The target is the type II CRISPR-associated endonuclease Cas1 from Malacoplasma iowae: MFESQLNWNHKFKSNLWTNIIKQKIYNQFYFVKNILKNELRSNIILEFMNQVQEYDITNREGHASKVYWNTLFGLDFTRDQNNYINSLLNYGYTILNGYISRSIIKKGLDPRISLFHKSYHNHFALSSDLIEPFRIIVDIEVYKIWKTNENNLMKHKENILNLFNKKIMINNKLQYVNNAIDIFIDSVVNQGNFPIFDFFYEL

The starting binder is a nanobody, numbered sequentially along its chain: DVQLVESGGGVVQPGGSLRLSCVASGYTISVADMGWYRQAPGKEREKVAHINPINVPEYADSAKGRFTISRDESKNTVYLQMNSLRPEDTAAYYCRAIDRADKADYWGQGTLVTVSS

This is the structural model for those sequences.
Amino acid sequence: MFESQLNWNHKFKSNLWTNIIKQKIYNQFYFVKNILKNELRSNIILEFMNQVQEYDITNREGHASKVYWNTLFGLDFTRDQNNYINSLLNYGYTILNGYISRSIIKKGLDPRISLFHKSYHNHFALSSDLIEPFRIIVDIEVYKIWKTNENNLMKHKENILNLFNKKIMINNKLQYVNNAIDIFIDSVVNQGNFPIFDFFYEL
Amino acid sequence: DVQLVESGGGVVQPGGSLRLSCVASGYTISVADMGWYRQAPGKEREKVAHINPINVPEYADSAKGRFTISRDESKNTVYLQMNSLRPEDTAAYYCRAIDRADKADYWGQGTLVTVSS
Repeated sequence: MFESQLNWNHKFKSNLWTNIIKQKIYNQFYFVKNILKNELRSNIILEFMNQVQEYDITNREGHASKVYWNTLFGLDFTRDQNNYINSLLNYGYTILNGYISRSIIKKGLDPRISLFHKSYHNHFALSSDLIEPFRIIVDIEVYKIWKTNENNLMKHKENILNLFNKKIMINNKLQYVNNAIDIFIDSVVNQGNFPIFDFFYEL
Repeated sequence: DVQLVESGGGVVQPGGSLRLSCVASGYTISVADMGWYRQAPGKEREKVAHINPINVPEYADSAKGRFTISRDESKNTVYLQMNSLRPEDTAAYYCRAIDRADKADYWGQGTLVTVSS
């Protein structure tokens, strides 16, 4: 496994990162269009997805995320704020990163040898790259929690933990999230095949 | 009204090529799950190729290496490029659009492909 990482050339990394970013933006688009029923904002996100270039050099991901977060949580919301929404997002992303990192290590990959993120300040830069398609699982639950207008941190942390006992569709088969992560990492880093996700199948 | 209209079928010799087209109306295919299916006489309809919303393709084993699915968003059209055709590829070919949000399927009327000497 580690030896295959050493042979990752520019084209492999670029294609994989481009697909990761497109999948992330598509997930944001789908949620805004089909769950939030916001046609105008979803069309803006879709335009950014269609503009993604190699390695996302024009940062369409950043532009799409701004519209996405503003649509979900309002025009004043940013990810760097210290508030209840961000604390739940960070909690869920930390758990998700744990599953990604364990899968990387279990498969004998070096988490510092990455696609896009630099590793000299992030010993798990590969995890930062590979988490991106899965973030939507956390986003959906935090949005649901926010809509309840409840402030019960213990309950809400339990709801987020329970996400990892649910299934998502990958390559037309329902899989627990941790198994879907293993399938994804095997597929993209060993076979070069980007899988077909449906994060919304059971919604 | 959603309509999918296939074209490009015909008769071709073994080893030949055809390009099928599926033009959609009443449905925006730019981020749709689109597929090509085929049905040979006396057989059940089977998947040939699929393309997801971020343009990642998937192929049946019988199609891998010979067929290529693609999408042109500006023309609201999905293509199936079929190369190295064999007599067993003889079938009616159908375009499919899968609406995952509404859990609905849309099918075209089909275009006939015949591979024979």

All structures and binding outcomes here are computed, reflecting a model's assessment of the interface rather than any measurement.

The first round combines p.Val31His, p.Pro53Leu and p.Glu58Met, and the binder is predicted to bind far more loosely than the baseline, the best design so far. Originally, its Val31 in CDR1 packs against target Phe29 and Leu46, while Pro53 and Glu58 in CDR2 lie against target Tyr26 and Ile196. The variant has no reliable pose, so its contacts cannot explain the loss.

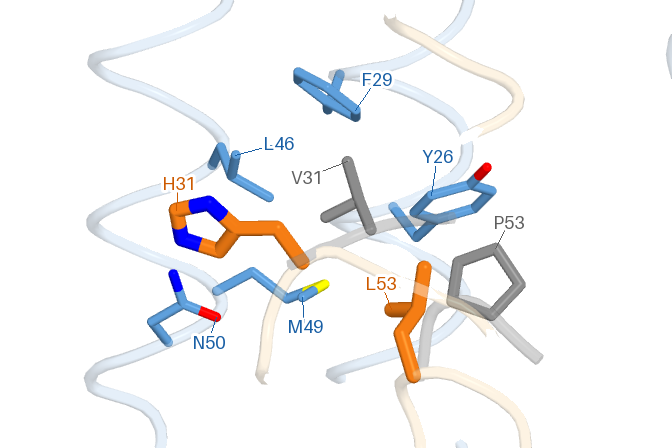
Mutations p.Val31His and p.Pro53Leu near target Tyr26, Phe29 and Leu46, with old side chains gray, new ones orange and target residues blue. Throughout, dashed lines are the polar contacts of just the one model drawn; the text follows the consensus of the predictions, so the two can differ.

For p.Ser30Glu, p.Pro53Asn and p.Glu58Tyr, the predicted outcome is a large loss. Binder Ser30 only grazes target Leu46 in the baseline, and the variant cannot be placed with confidence. Trading proline for asparagine may loosen CDR2 and weaken its packing on target Tyr26, but any of the three mutations could be responsible.

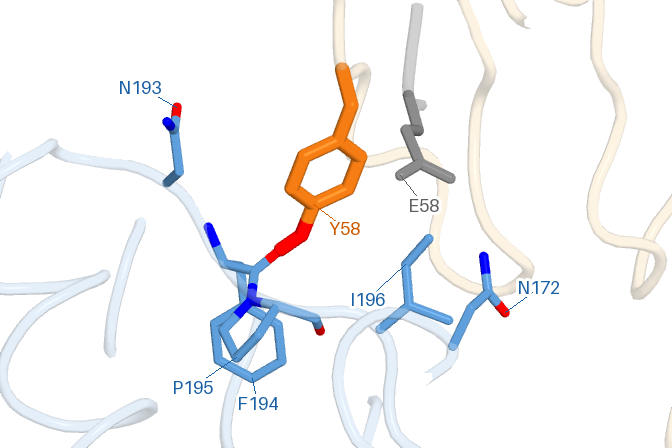
Mutation p.Glu58Tyr with target Asn172, Phe194 and Ile196.

Taken alone, p.Ser30Leu is expected to bind far less tightly than the baseline. A larger nonpolar side chain might seem a natural partner for target Leu46, yet no dependable pose emerges. The loss belongs to this mutation, in a loop with valine at position 31, but the contacts offer no reason.

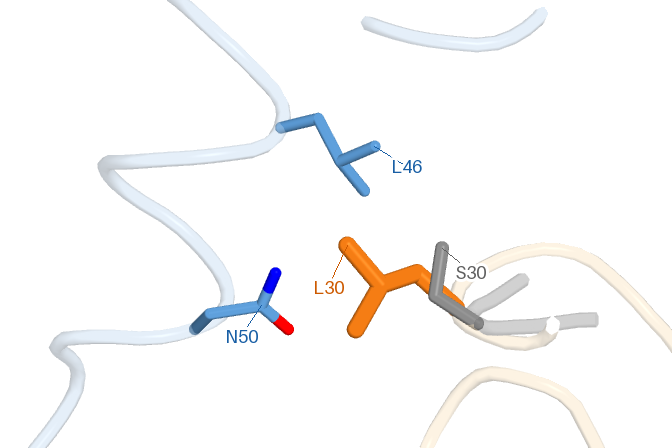
Mutation p.Ser30Leu with target Leu46 and Asn50.

What p.Val56Tyr, p.Glu58Phe and p.Lys103Tyr do to predicted binding is reduce it sharply. In the baseline, binder Val56 and Glu58 pack against target Phe194 and Ile196, and Lys103 in CDR3 hydrogen-bonds to the backbone of target Tyr201. Three aromatic rings may be too bulky here, though the variant's placement is too uncertain to tell.

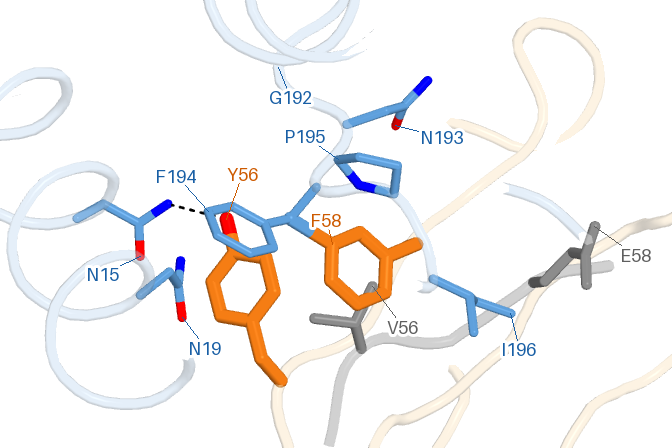
Mutations p.Val56Tyr and p.Glu58Phe with target Asn19, Phe194 and Ile196.

Following p.Glu58Ile, p.Ala101Trp and p.Lys103Tyr, computed affinity falls steeply. Binder Ala101 rests against target Asn34, where tryptophan would need much more room, and the other mutations remove charges beside target Ile196 and Tyr201. With no trustworthy pose, crowding is only a guess.

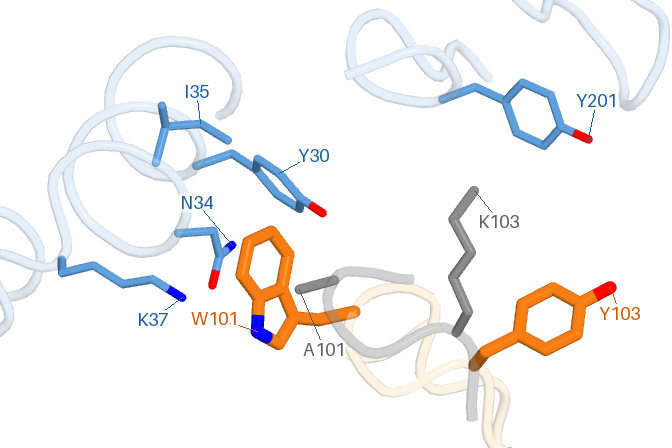
Mutations p.Ala101Trp and p.Lys103Tyr with target Tyr30, Asn34 and Tyr201.

With p.Ser30Gly, p.Val31Met, p.Pro53Tyr and p.Lys103Tyr, the binder is predicted to hold the target far more loosely. Larger side chains replace those that meet target Phe29, Leu46 and Tyr26, and the model again settles on no clear arrangement. The starting design remains the baseline.

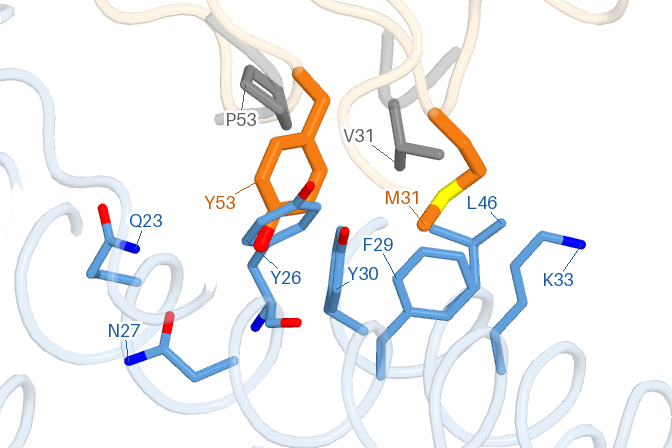
Mutations p.Val31Met and p.Pro53Tyr, laid onto the earlier design's pose, with target Tyr26, Phe29 and Leu46.

For p.Val31Gly, the predicted outcome is a gain. The binder gives up valine's packing on target Phe29 and Leu46, and glycine merely brushes Tyr26 and Leu46. Next door, however, binder Ser30 gains a hydrogen bond to target Asn50. Glycine has no side chain and allows more backbone conformations, so it plausibly lets CDR1 settle better against the helical surface. This variant becomes the baseline.

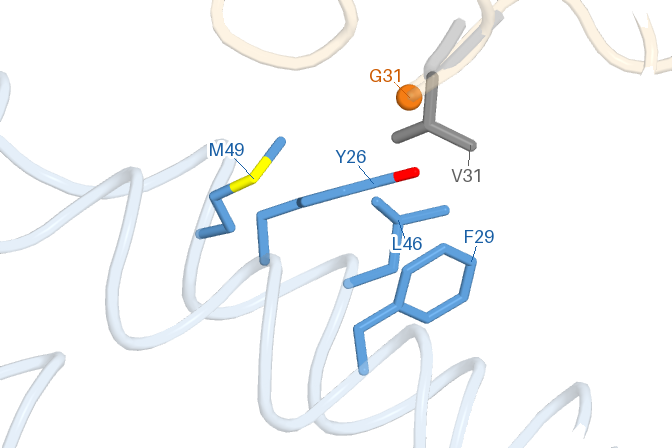
Mutation p.Val31Gly with target Tyr26, Phe29 and Leu46.

A variant carrying p.Ser30Leu, p.Arg100Lys and p.Ala101Pro is expected to bind less tightly than the new baseline. Binder Leu30 swaps the hydrogen bond to target Asn50 for packing on Leu46 and Asn50. Pro101 adds target Tyr30 to its Asn34 contact, and binder Val56 reaches target Ile196. But where Arg100 forms a salt bridge with target Asp198, the shorter lysine hardly makes contact. That missing ion pair may outweigh the added packing, and the set is dropped.

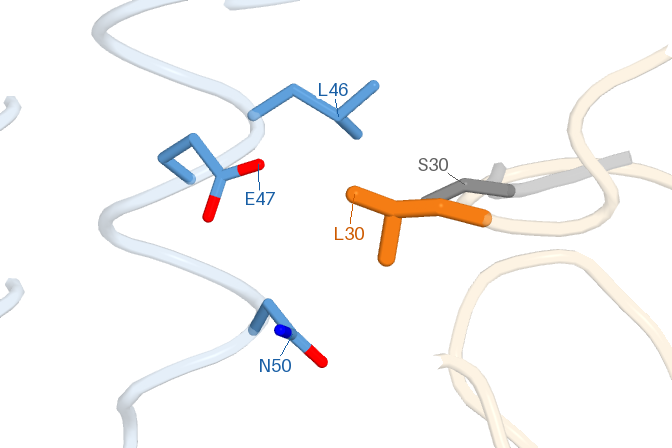
Mutation p.Ser30Leu with target Leu46, Glu47 and Asn50.

What p.Ser30Leu alone does to predicted binding, now beside Gly31, is essentially nothing. Packing on target Leu46 and Asn50 appears to offset serine's lost hydrogen bond, and binder Glu58 picks up a hydrogen bond to target Asn172. The baseline stays. The same mutation is very costly beside Val31, so a substitution's effect can depend on its neighbor.

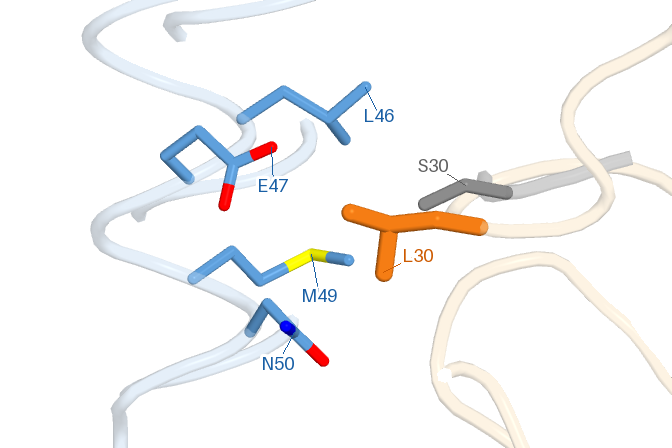
Mutation p.Ser30Leu with target Leu46, Met49 and Asn50.

Following p.Ser30Leu, p.Glu58Gln and p.Arg100Lys, computed affinity increases. Binder Leu30 packs as in the previous round, Gln58 hydrogen-bonds to target Asn172, and Lys100 this time keeps the salt bridge to target Asp198. Binder Asn52 and Val56 also gain packing on target Ile196. Glutamine can both donate and accept hydrogen bonds and carries no charge, which may suit a site between an asparagine and an isoleucine. Since leucine alone is neutral, the gain seems to require one or both of the other mutations. All three enter the baseline.

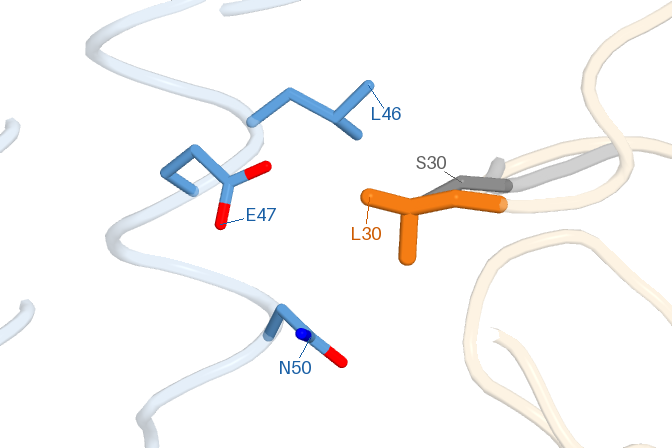
Mutation p.Ser30Leu with target Leu46, Glu47 and Asn50.

With p.Ala32Ser, p.Met34Leu, p.Asn55Gly and p.Ala101Pro, the binder is predicted to bind more tightly. The first three positions make no steady target contact before or after, though they could influence loop shape. Where Ala101 meets only target Asn34, Pro101 packs on Phe29, Tyr30 and Lys33, with a backbone hydrogen bond to Asn34. Binder Asp102 gains a salt bridge to target Lys33, while coming close to the like-charged Glu39.

Proline may brace CDR3 while offering its ring to the aromatic residues. It also appears in an earlier losing combination, however, so context matters and it cannot take sole credit. All four mutations are carried forward.

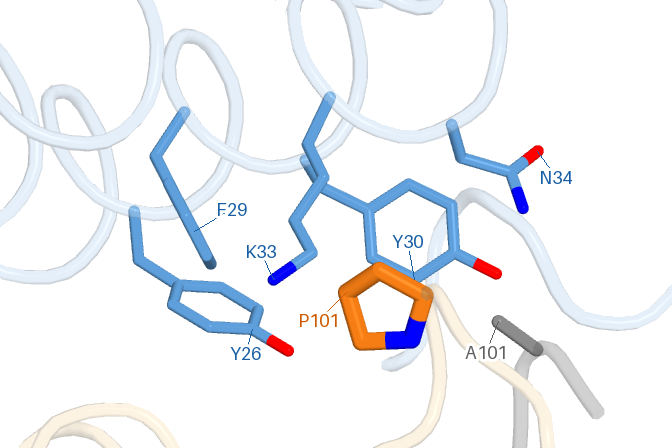
Mutation p.Ala101Pro with target Phe29, Tyr30, Lys33 and Asn34.

For p.Leu30Asp, p.Ile54Val and p.Val56Ile, the predicted outcome is a large loss. In the baseline, binder Ile54 spans target Asn19, Lys22, Gln23, Tyr26 and Phe194, and Val56 covers Phe194 and Ile196. Shortening one and lengthening the other could spoil that fit, while Asp30 would put a charge beside target Leu46. No credible pose is available to distinguish these possibilities.

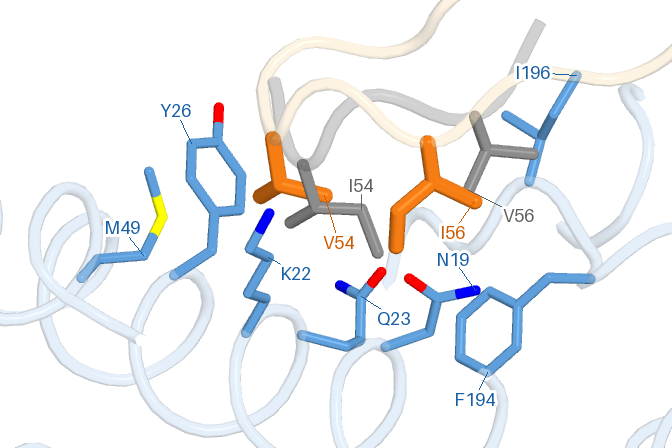
Mutations p.Ile54Val and p.Val56Ile with target Lys22, Tyr26, Phe194 and Ile196.

The variant with p.Leu30Ile, p.Pro53Arg and p.Pro101Met is expected to bind far less tightly. It reshapes the side chain facing target Leu46 and replaces the prolines that meet target Tyr26, Phe29 and Tyr30. Long, flexible side chains may leave both loops less organized, but the variant's position is unresolved.

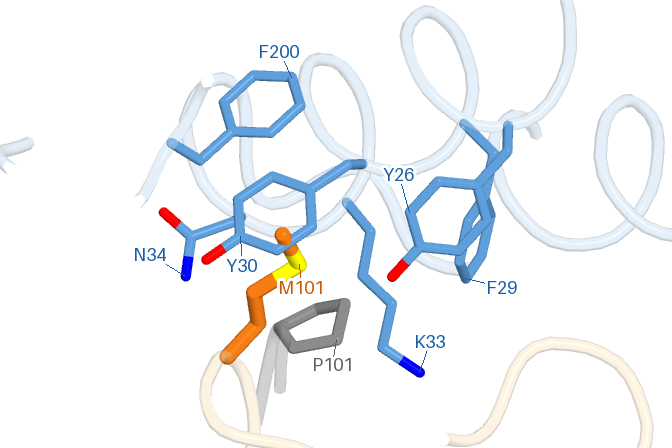
Mutation p.Pro101Met, laid onto the earlier design's pose, with target Phe29, Tyr30, Lys33 and Asn34.

What p.Pro53Val, p.Ile54Lys and p.Asp102Glu do to predicted binding is greatly reduce it. Binder position 53 loses the ring that meets target Tyr26, Lys54 would bring a positive charge near target Lys22 and Phe194, and Glu102 lengthens the acid between target Lys33 and Glu39. Each could hurt, and none can be checked without a convincing pose.

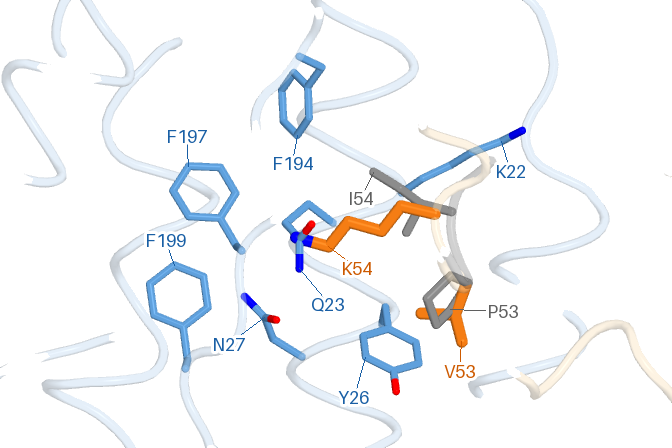
Mutations p.Ile54Lys and p.Pro53Val, laid onto the earlier design's pose, with target Lys22, Tyr26 and Phe194.

Following p.Leu30Ser, p.Gly31Ala, p.Ile54Met and p.Pro101Ala, computed affinity drops markedly. Binder Ser30 hydrogen-bonds to target Asn50 and packs on Leu46, while Ala31 meets Phe29 and Leu46. Met54 gains target Met49 but loses Asn19 and Phe194. Ala101 keeps target Phe29 and Lys33 but loses Tyr30 and the hydrogen bond to Asn34. The losses at 54 and 101 are plausible causes, as is a side chain's return at 31, and the baseline stands.

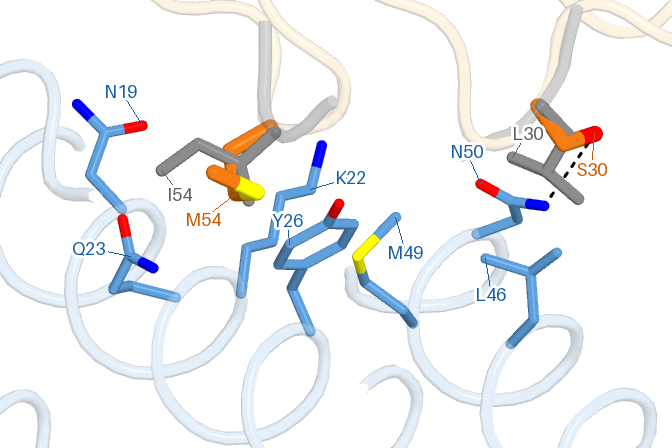
Mutations p.Ile54Met and p.Leu30Ser with target Lys22, Tyr26, Leu46, Met49 and Asn50.

The best design overall carries p.Ser30Leu, p.Val31Gly, p.Ala32Ser, p.Met34Leu, p.Asn55Gly, p.Glu58Gln, p.Arg100Lys and p.Ala101Pro. It has a confidently modelled interface and is predicted to bind far better than the start.

Its sequence is: DVQLVESGGGVVQPGGSLRLSCVASGYTILGSDLGWYRQAPGKEREKVAHINPIGVPQYADSAKGRFTISRDESKNTVYLQMNSLRPEDTAAYYCRAIDKPDKADYWGQGTLVTVSS

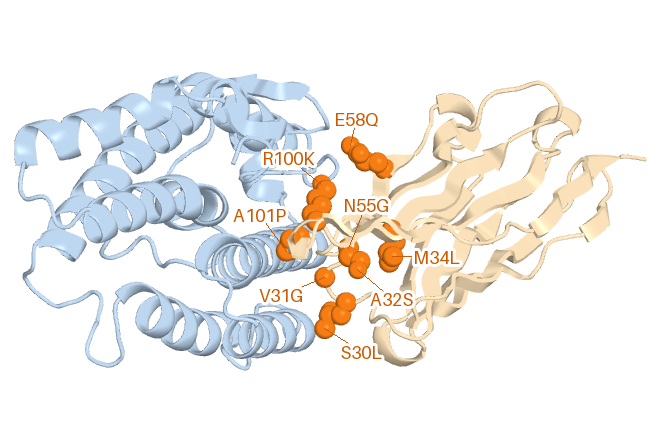
The whole final complex, with the target pale blue, the binder pale orange and side chains that differ from the start as orange spheres.

The predictions favor a binder with compact, mainly nonpolar side chains against this target's aromatic residues. In CDR2, that means Pro53 on target Tyr26, Ile54 reaching from the Lys22 helix to Phe194, and Asn52 and Val56 beside Ile196, with a neutral amide at 58 for target Asn172. In CDR3, they favor Pro101 against target Phe29 and Tyr30, flanked by a positive residue at 100 that reaches target Asp198 and an aspartate at 102 for target Lys33. In CDR1, Gly31 is the one gain shown in isolation, and beside it either leucine or serine at 30 suits target Leu46 and Asn50.

The predictions argue against Leu30 beside Val31. Every variant that replaces Pro53 or Ile54, or introduces an aromatic side chain, is also predicted to fare far worse, though these mutations always come with others, so they are cautions rather than individually established rules.